# A nanobody against ribosomal protein L31e

The surface this nanobody covered on 50S ribosomal protein L31e, from an unclassified Candidatus Bathyarchaeota archaeon, comprised a β-sheet, a neighbouring helix and adjoining loops. It mixed hydrophobic side chains with lysines and arginines. Every structure and outcome described here was predicted by computation, not measured.

Target sequence: MSLVMVRIPKKIAKQWVLRHEKDGLDEYNISIFLKLQYELKNYELTPERLLLFTMHFQKRGGQPMRAKLWVRERKINDVVELILIRAHAEPL

Starting nanobody: EVQLQASGGGLVQAGGSLRLSCAASGRISSDSVMAWFRQAPGKEREFVTAIDWDDGGTSYTDSVKGRFTISRDNAKNTVYLEMNSLKPEDTAVYYCATNVPTPILRVNDPKDYNYWGQGTQVTVSS

Modelled complex:
């Protein structure tokens, strides 16, 4: 069983995540989505993988949105770090 | 259902260039990636490069960075791989592949790709 940790670099948080707060995005819902989808994915033991997540998000009454989240996976012993390295979002 | 056809392989001297094409029949989802993998004799299929069909974002394996360029033409339903400064180590059958939409894709894992083209042989002589 692995501990899964999510890291969102300050640059992405300040430049991209904050820009989409009006659309219902925040660091918490990104972290929960990444952890959930990663834990649901059946995987083999392989160090350092590139992952692409597709996440839907929407503020109540607002425009539905789709994000593409590029994530680097690092595994060291029983710890998995998921590092968001690139993100893009568009309306559905 | 998507069918992929890879083409453009051939024999080339080291230092030369080739351009591969992968044409898709049917619609590629905006949630999908188009990827190139390659397989040398006696080796496992390995990731080369991928492009996000929607935003055009790219990823490359380290050994081809700066030498290979992936691009897409959404109107022609086609991806291209420009290979420059080719080395004998690039000799392989090159395959294009794409995935069905999924909340998480392991970009460099061939098991996550659902549709595969027939390979095209690239041979680089010294």

Numbering is sequential along each chain rather than by an antibody scheme. The binder's CDR3 ran alongside target strand residues L50 to T54, pairing backbone to backbone, while CDR1 and CDR2 offered acidic side chains to target R66 and K68. Each variant was built on, and compared with, the best design so far, called the baseline. All mutations were in the binder.

## The CDR3 strand and its flanks

The first variant was S30Q+L105Y. S30, in CDR1, had hydrogen-bonded to target R66 and, through the backbone, to K68, while L105 paired with the backbone of target L52. The variant was a far poorer predicted binder and could not be placed reliably on the target. A bulky tyrosine may have disturbed the strand pairing, but either mutation could have been responsible.

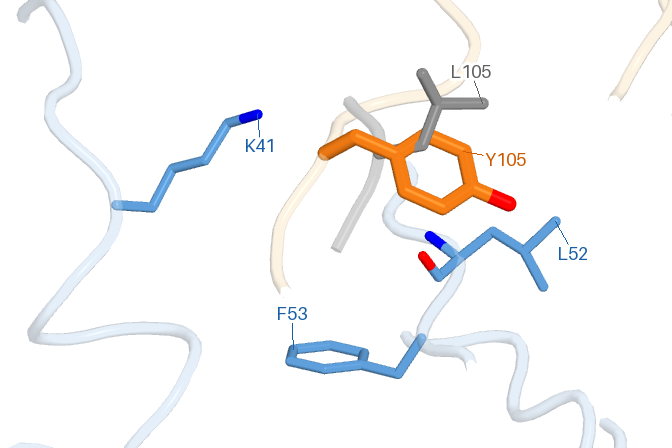
L105Y overlaid on the baseline pose near target K41, L52 and F53, with the old side chain gray, the new one orange and target residues blue. The close-ups each come from a single predicted structure, whose polar contacts are dashed; only those that persist from model to model count as bonds in the text.

In D54E+R106L, the CDR2 aspartate had formed a salt bridge with target R66 close to the acidic E90, and the CDR3 arginine had lain against target K41, Y43, R49 and L51. The pair gave a better predicted binder and became the baseline. E54 kept the aspartate's contacts, and L106 covered the same patch without bringing a positive charge near K41 and R49. Relief of repulsion was a plausible reason, although neither mutation was tested alone.

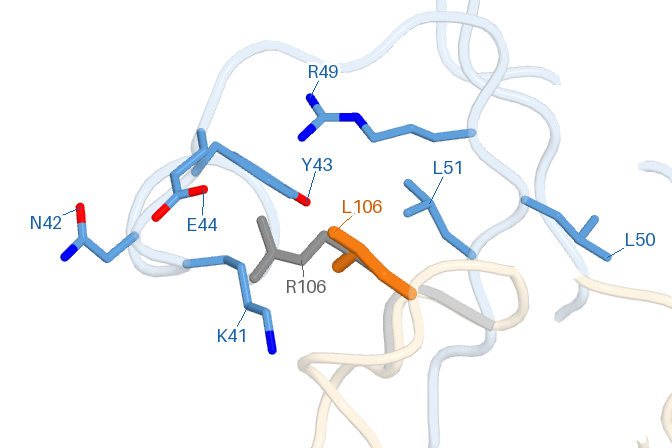
R106L beside target K41, Y43, R49 and L51.

I104L+L105H altered adjacent CDR3 residues. I104 had rested against target Q37, K41 and F53, and L105 paired with target L52. The result was a comparable predicted binder, and the baseline stayed. L104 added contact with target L51 and a backbone hydrogen bond to K41, H105 preserved the pairing, and binder L106 lost touch with L51. Gains and losses may have cancelled.

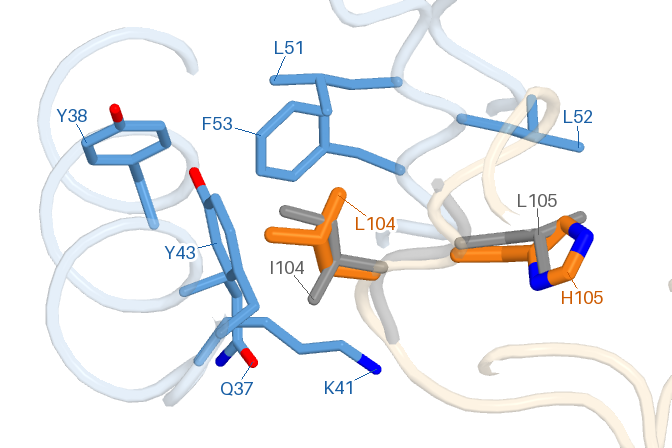
I104L+L105H near target Q37, K41, L51, L52 and F53.

L105Y+D112A changed the partner of target L52 together with a CDR3 aspartate that formed a salt bridge with target K41. This was a much poorer predicted binder, with no dependable binding mode. Tyrosine at 105 was again a suspect, though removing the charge pair could also have mattered.

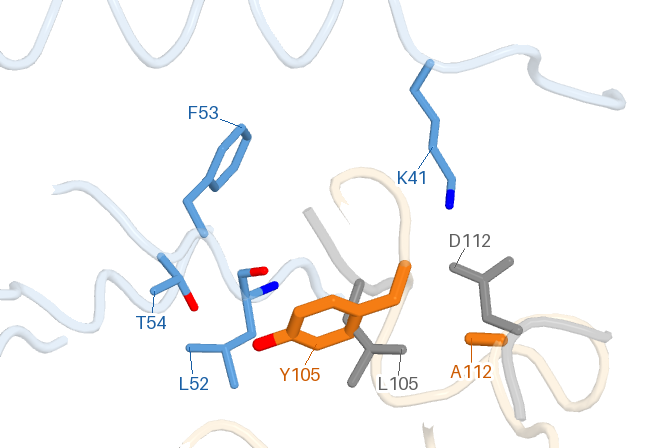
L105Y+D112A overlaid on the baseline pose near target K41, L52, F53 and T54.

In S59N+P103G, the CDR2 serine had only grazed target L50 and W70, whereas the CDR3 proline sat against Q37 of the target helix and shared a backbone hydrogen bond with target T54. A far poorer predicted binder resulted. N59 made fuller contact with L50 and W70, and G103 kept the hydrogen bond but lost Q37. Trading a rigid ring for flexible glycine may have loosened the loop.

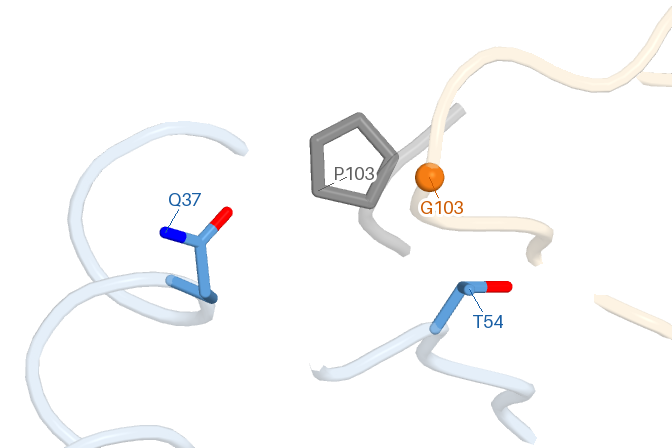
P103G beside target Q37 and T54.

L106R+D112E restored arginine in place of the leucine covering target K41, Y43, R49 and L51, and lengthened the acid paired with K41. The variant was about as good a predicted binder as the baseline, which was retained. R106 again approached like charges and packed only against L51, while E112 kept the salt bridge. The contacts did not explain the tie, which cautioned against crediting the earlier gain to R106L alone.

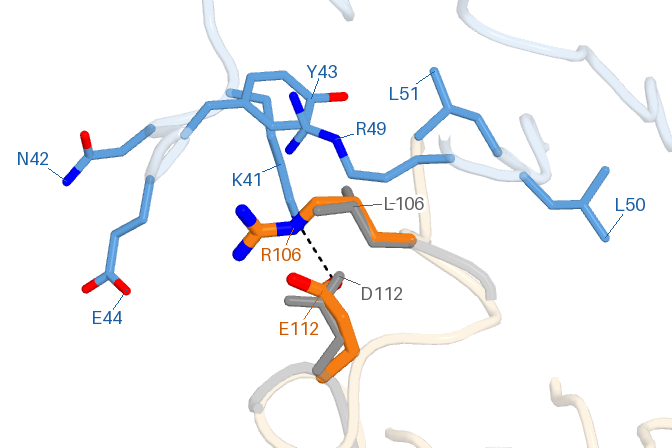
L106R+D112E near target K41, Y43, R49 and L51.

## Along the strand, from target T54 to R49

P103V replaced only the proline that met target Q37 and T54. It made a poorer predicted binder. Valine kept both contacts and even reached target F33, so the cost probably lay in losing proline's restraint on the backbone. More contact did not guarantee a better design.

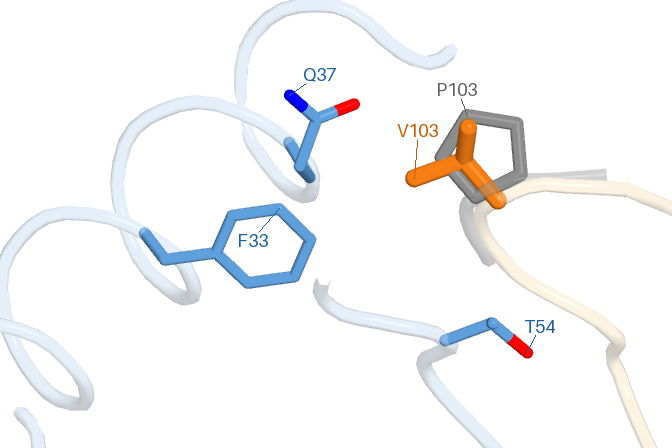
P103V beside target F33, Q37 and T54.

L106F+N108D changed the leucine on the target's K41, Y43, R49 and L51 patch and a CDR3 asparagine that hydrogen-bonded to the backbone of target E48 and L50. This was a far better predicted binder and became the baseline. F106 lay against K41, N42, R49 and L51. D108 kept the bond to L50 and settled against R49, with which binder D109 now formed a salt bridge, although binder E54 lost its bridge to target R66. Negative charge gathered around R49 probably helped, and the aromatic ring may have suited the long side chains beneath it.

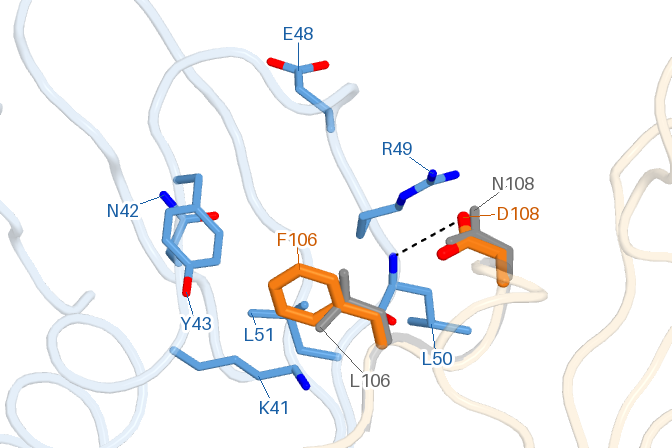
L106F+N108D near target K41, N42, E48, R49, L50 and L51.

S30G+L105Y removed the serine side chain that hydrogen-bonded to target R66 and enlarged the residue opposite target L52. The outcome was a much poorer predicted binder whose position on the target was uncertain. Tyrosine at 105 had now accompanied this result with three different partner mutations, making it the likely cause, although it was never isolated.

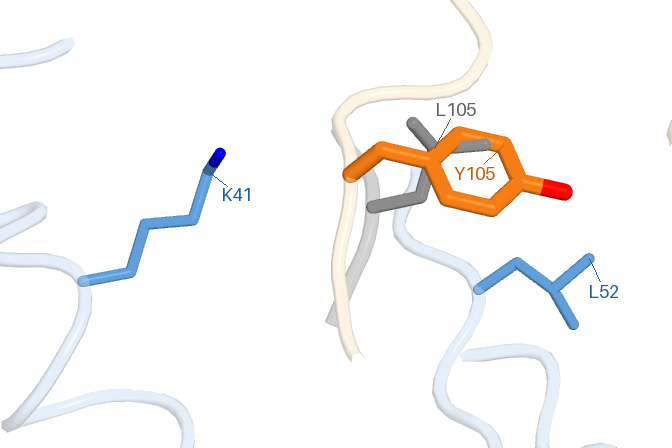
L105Y near target K41 and L52.

In D31N+T58N, the CDR1 aspartate had lain against target R66 in a salt bridge, and the CDR2 threonine had made a backbone hydrogen bond to target R86. The variant was neither a better nor a poorer predicted binder and was not kept. N31 hydrogen-bonded to R66, and N58 preserved the bond to R86. Binder E54 gained salt bridges to target R66 and K68, perhaps compensating for the missing charge.

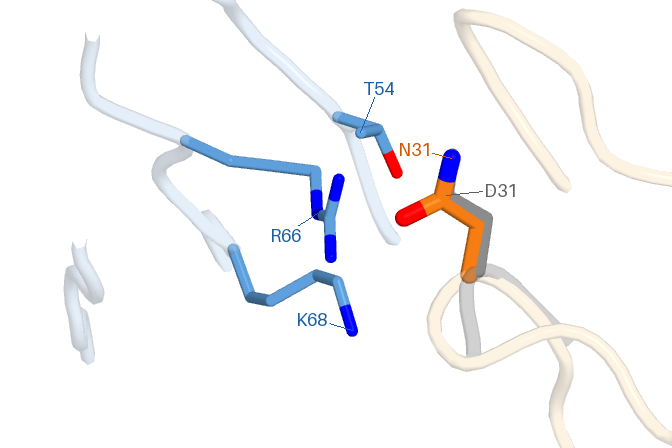
D31N near target T54, R66 and K68.

G57Q+P103R altered a CDR2 glycine at the fringe of target W70 and R86, along with the proline against target Q37 and T54. It was a poorer predicted binder. Q57 gained a hydrogen bond to R86, and R103 retained the proline's contacts. Contacts therefore did not account for the decline, but added flexibility at 103 would fit the valine result.

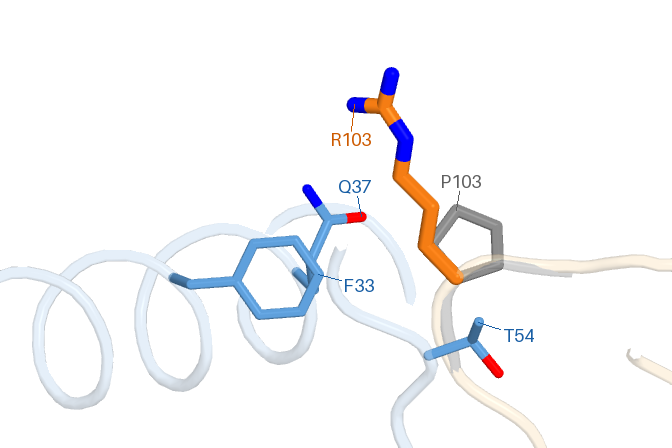
P103R beside target F33, Q37 and T54.

D108N neutralized the aspartate that lay against target R49 and hydrogen-bonded to the backbone of target L50. This single reversion produced a far poorer predicted binder. N108 kept the hydrogen bond, but neither it nor binder D109 packed against R49 any longer. Because the two side chains are nearly the same shape, the charge at 108 appeared decisive, and F106 did not sustain the earlier gain without it.

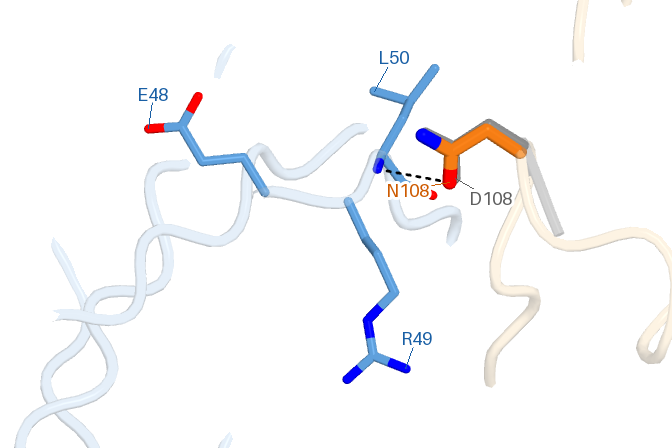
D108N beside target E48, R49 and L50.

P103G, this time alone, removed the ring that touched target Q37 next to the backbone bond with target T54. The variant was a far poorer predicted binder, and no trustworthy pose emerged. Glycine was thus sufficient for a large loss, probably because it gave up both packing and rigidity.

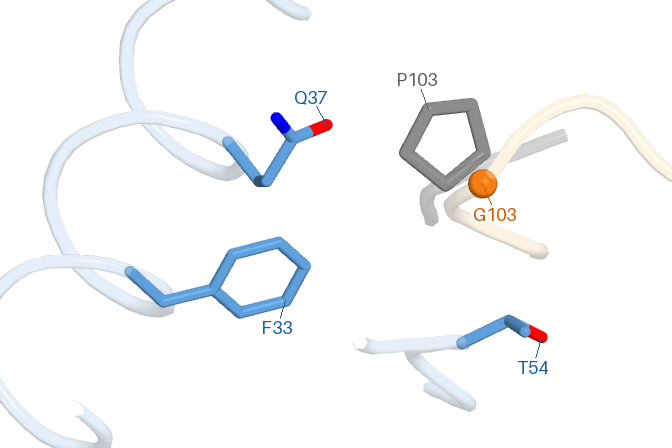
P103G near target F33, Q37 and T54.

## Between helix and sheet, and across to CDR1 and CDR2

I104L shifted the branch point of a side chain lodged among target Q37, Y38, K41 and F53. It yielded a better predicted binder and was carried forward as the baseline. Leucine kept those contacts, reached target L51 and allowed a backbone hydrogen bond to K41, suggesting a closer fit between helix and strand. In the earlier pairing, L105H or the different background may have masked this benefit.

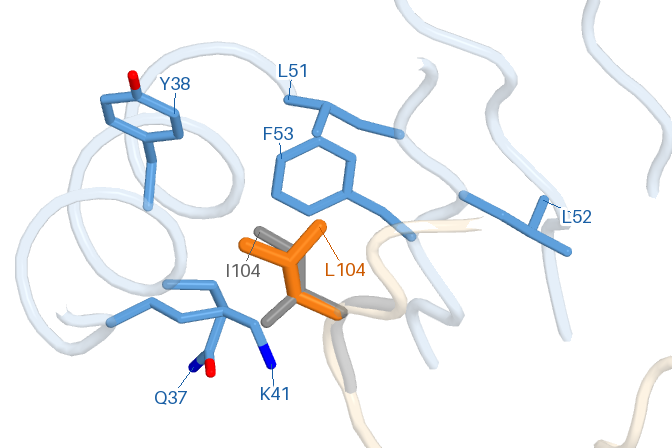
I104L among target Q37, Y38, K41, L51 and F53.

S30Q+F106Y changed the serine bonded to target R66 and K68 and added a hydroxyl to the ring lying on target K41, R49 and L51. A poorer predicted binder followed. Q30 kept only the backbone bond to K68. Y106 touched the same residues as phenylalanine, but binder L104 lost contact with target Y38. Either the missing R66 bond or a disturbance of the packing could have explained the decline.

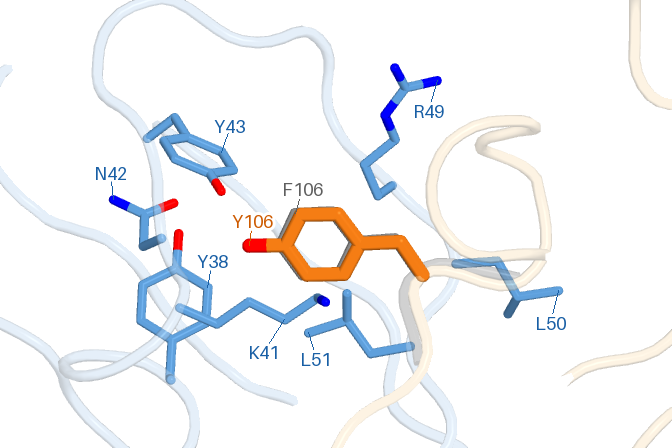
F106Y near target Y38, K41, R49 and L51.

P103D+L105F replaced the proline against target Q37 and T54 and the leucine paired with target L52. The combination was a much poorer predicted binder. Both backbone bonds survived and F105 packed against L52, but D103 lost Q37, and binder L104 lost both Q37 and Y38. The loop seemed to have eased away from the helix, consistent with the need for proline, though phenylalanine may have contributed.

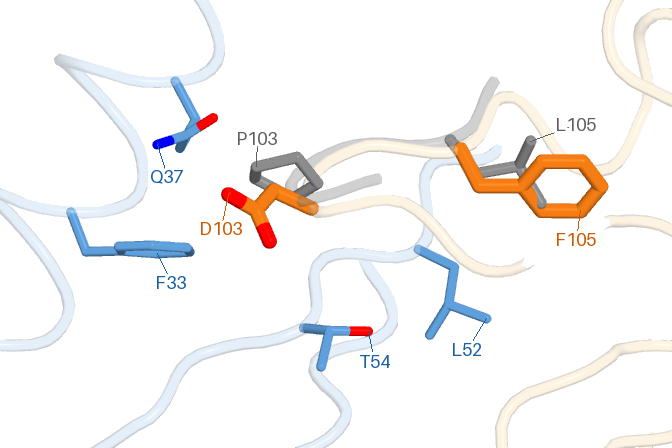
P103D+L105F near target F33, Q37, L52 and T54.

D31N+D108M removed two acids, one bridging to target R66 and the other nestled against target R49 and L50. This too was a far poorer predicted binder. N31 touched target T54 instead of R66, M108 kept only its packing on L50, and binder D109 lost its salt bridge to R49. Since D31N had been tolerated in another pair and D108N had been costly alone, position 108 was the likelier cause.

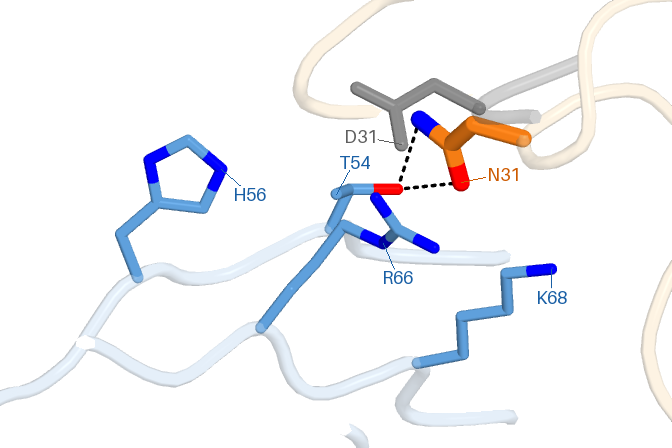
D31N near target T54, H56, R66 and K68.

T58D put an acid at the CDR2 position with a backbone hydrogen bond to target R86. It was an essentially equivalent predicted binder, leaving the baseline in place. D58 kept that bond but formed no salt bridge, and binder S30 lost its backbone bond to target K68. As with asparagine, the side chain seemed to matter little here.

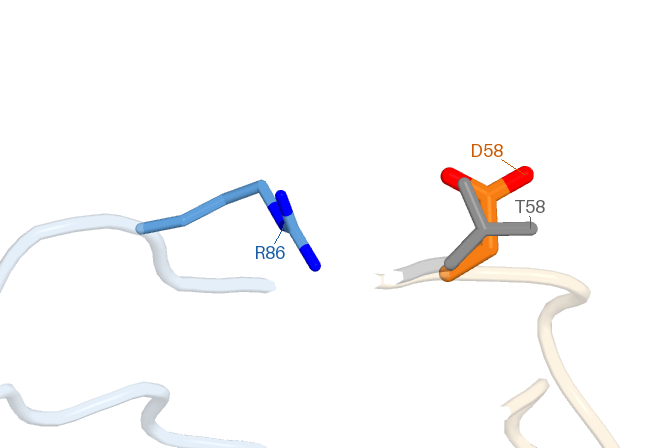
T58D beside target R86.

V107A+D108G trimmed two CDR3 residues. V107 had paired with the backbone of target L50 and rested on L50, L52 and W70, while D108 engaged target R49 and L50. The variant was a far poorer predicted binder and lacked a credible docked position. Losing hydrophobic contact and the acid together probably unseated this end of the strand, but the valine's share could not be separated.

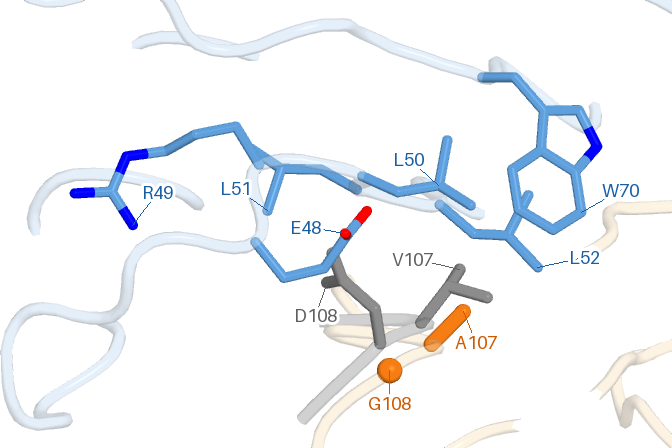
V107A+D108G near target R49, L50, L52 and W70.

## What the target surface favored

The best design overall carried D54E, I104L, R106F and N108D. It had a confidently modelled interface and was a far better predicted binder than the starting nanobody.

Final nanobody: EVQLQASGGGLVQAGGSLRLSCAASGRISSDSVMAWFRQAPGKEREFVTAIDWEDGGTSYTDSVKGRFTISRDNAKNTVYLEMNSLKPEDTAVYYCATNVPTPLLFVDDPKDYNYWGQGTQVTVSS

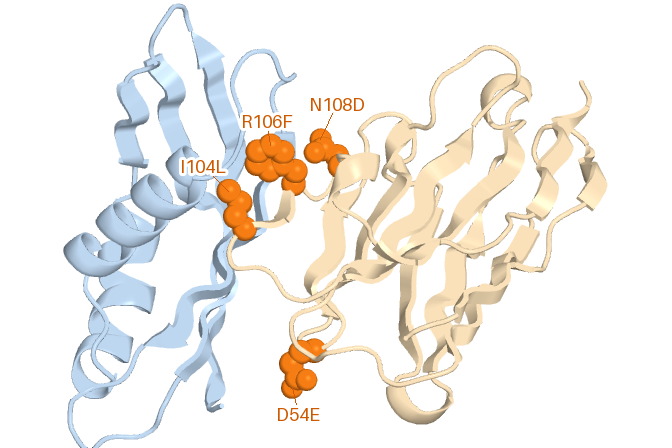
The final complex, with the target pale blue, the binder pale orange and side chains that differ from the start shown as orange spheres.

The predictions favored a CDR3 that paired with the target strand through binder positions 103, 105 and 107. Position 103 preferred proline to everything tried, even when replacements kept its contacts. Leucine outperformed isoleucine at 104, between the target helix and sheet. Leucine served at 105, where histidine appeared tolerable. The best design also placed phenylalanine at 106 and valine at 107 against the target, although their individual contributions were not isolated.

The clearest charge preference was for aspartate at binder 108, beside target R49 and supported by binder D109. Binder D112 paired with target K41, and S30, D31 and D52 engaged target R66 and K68. Position 58 was permissive, and an acid there brought no gain.

Above all, the predictions favored keeping the strand rigid and its acidic end intact, and avoiding glycine at 103, a neutral residue at 108 and, very probably, tyrosine at 105.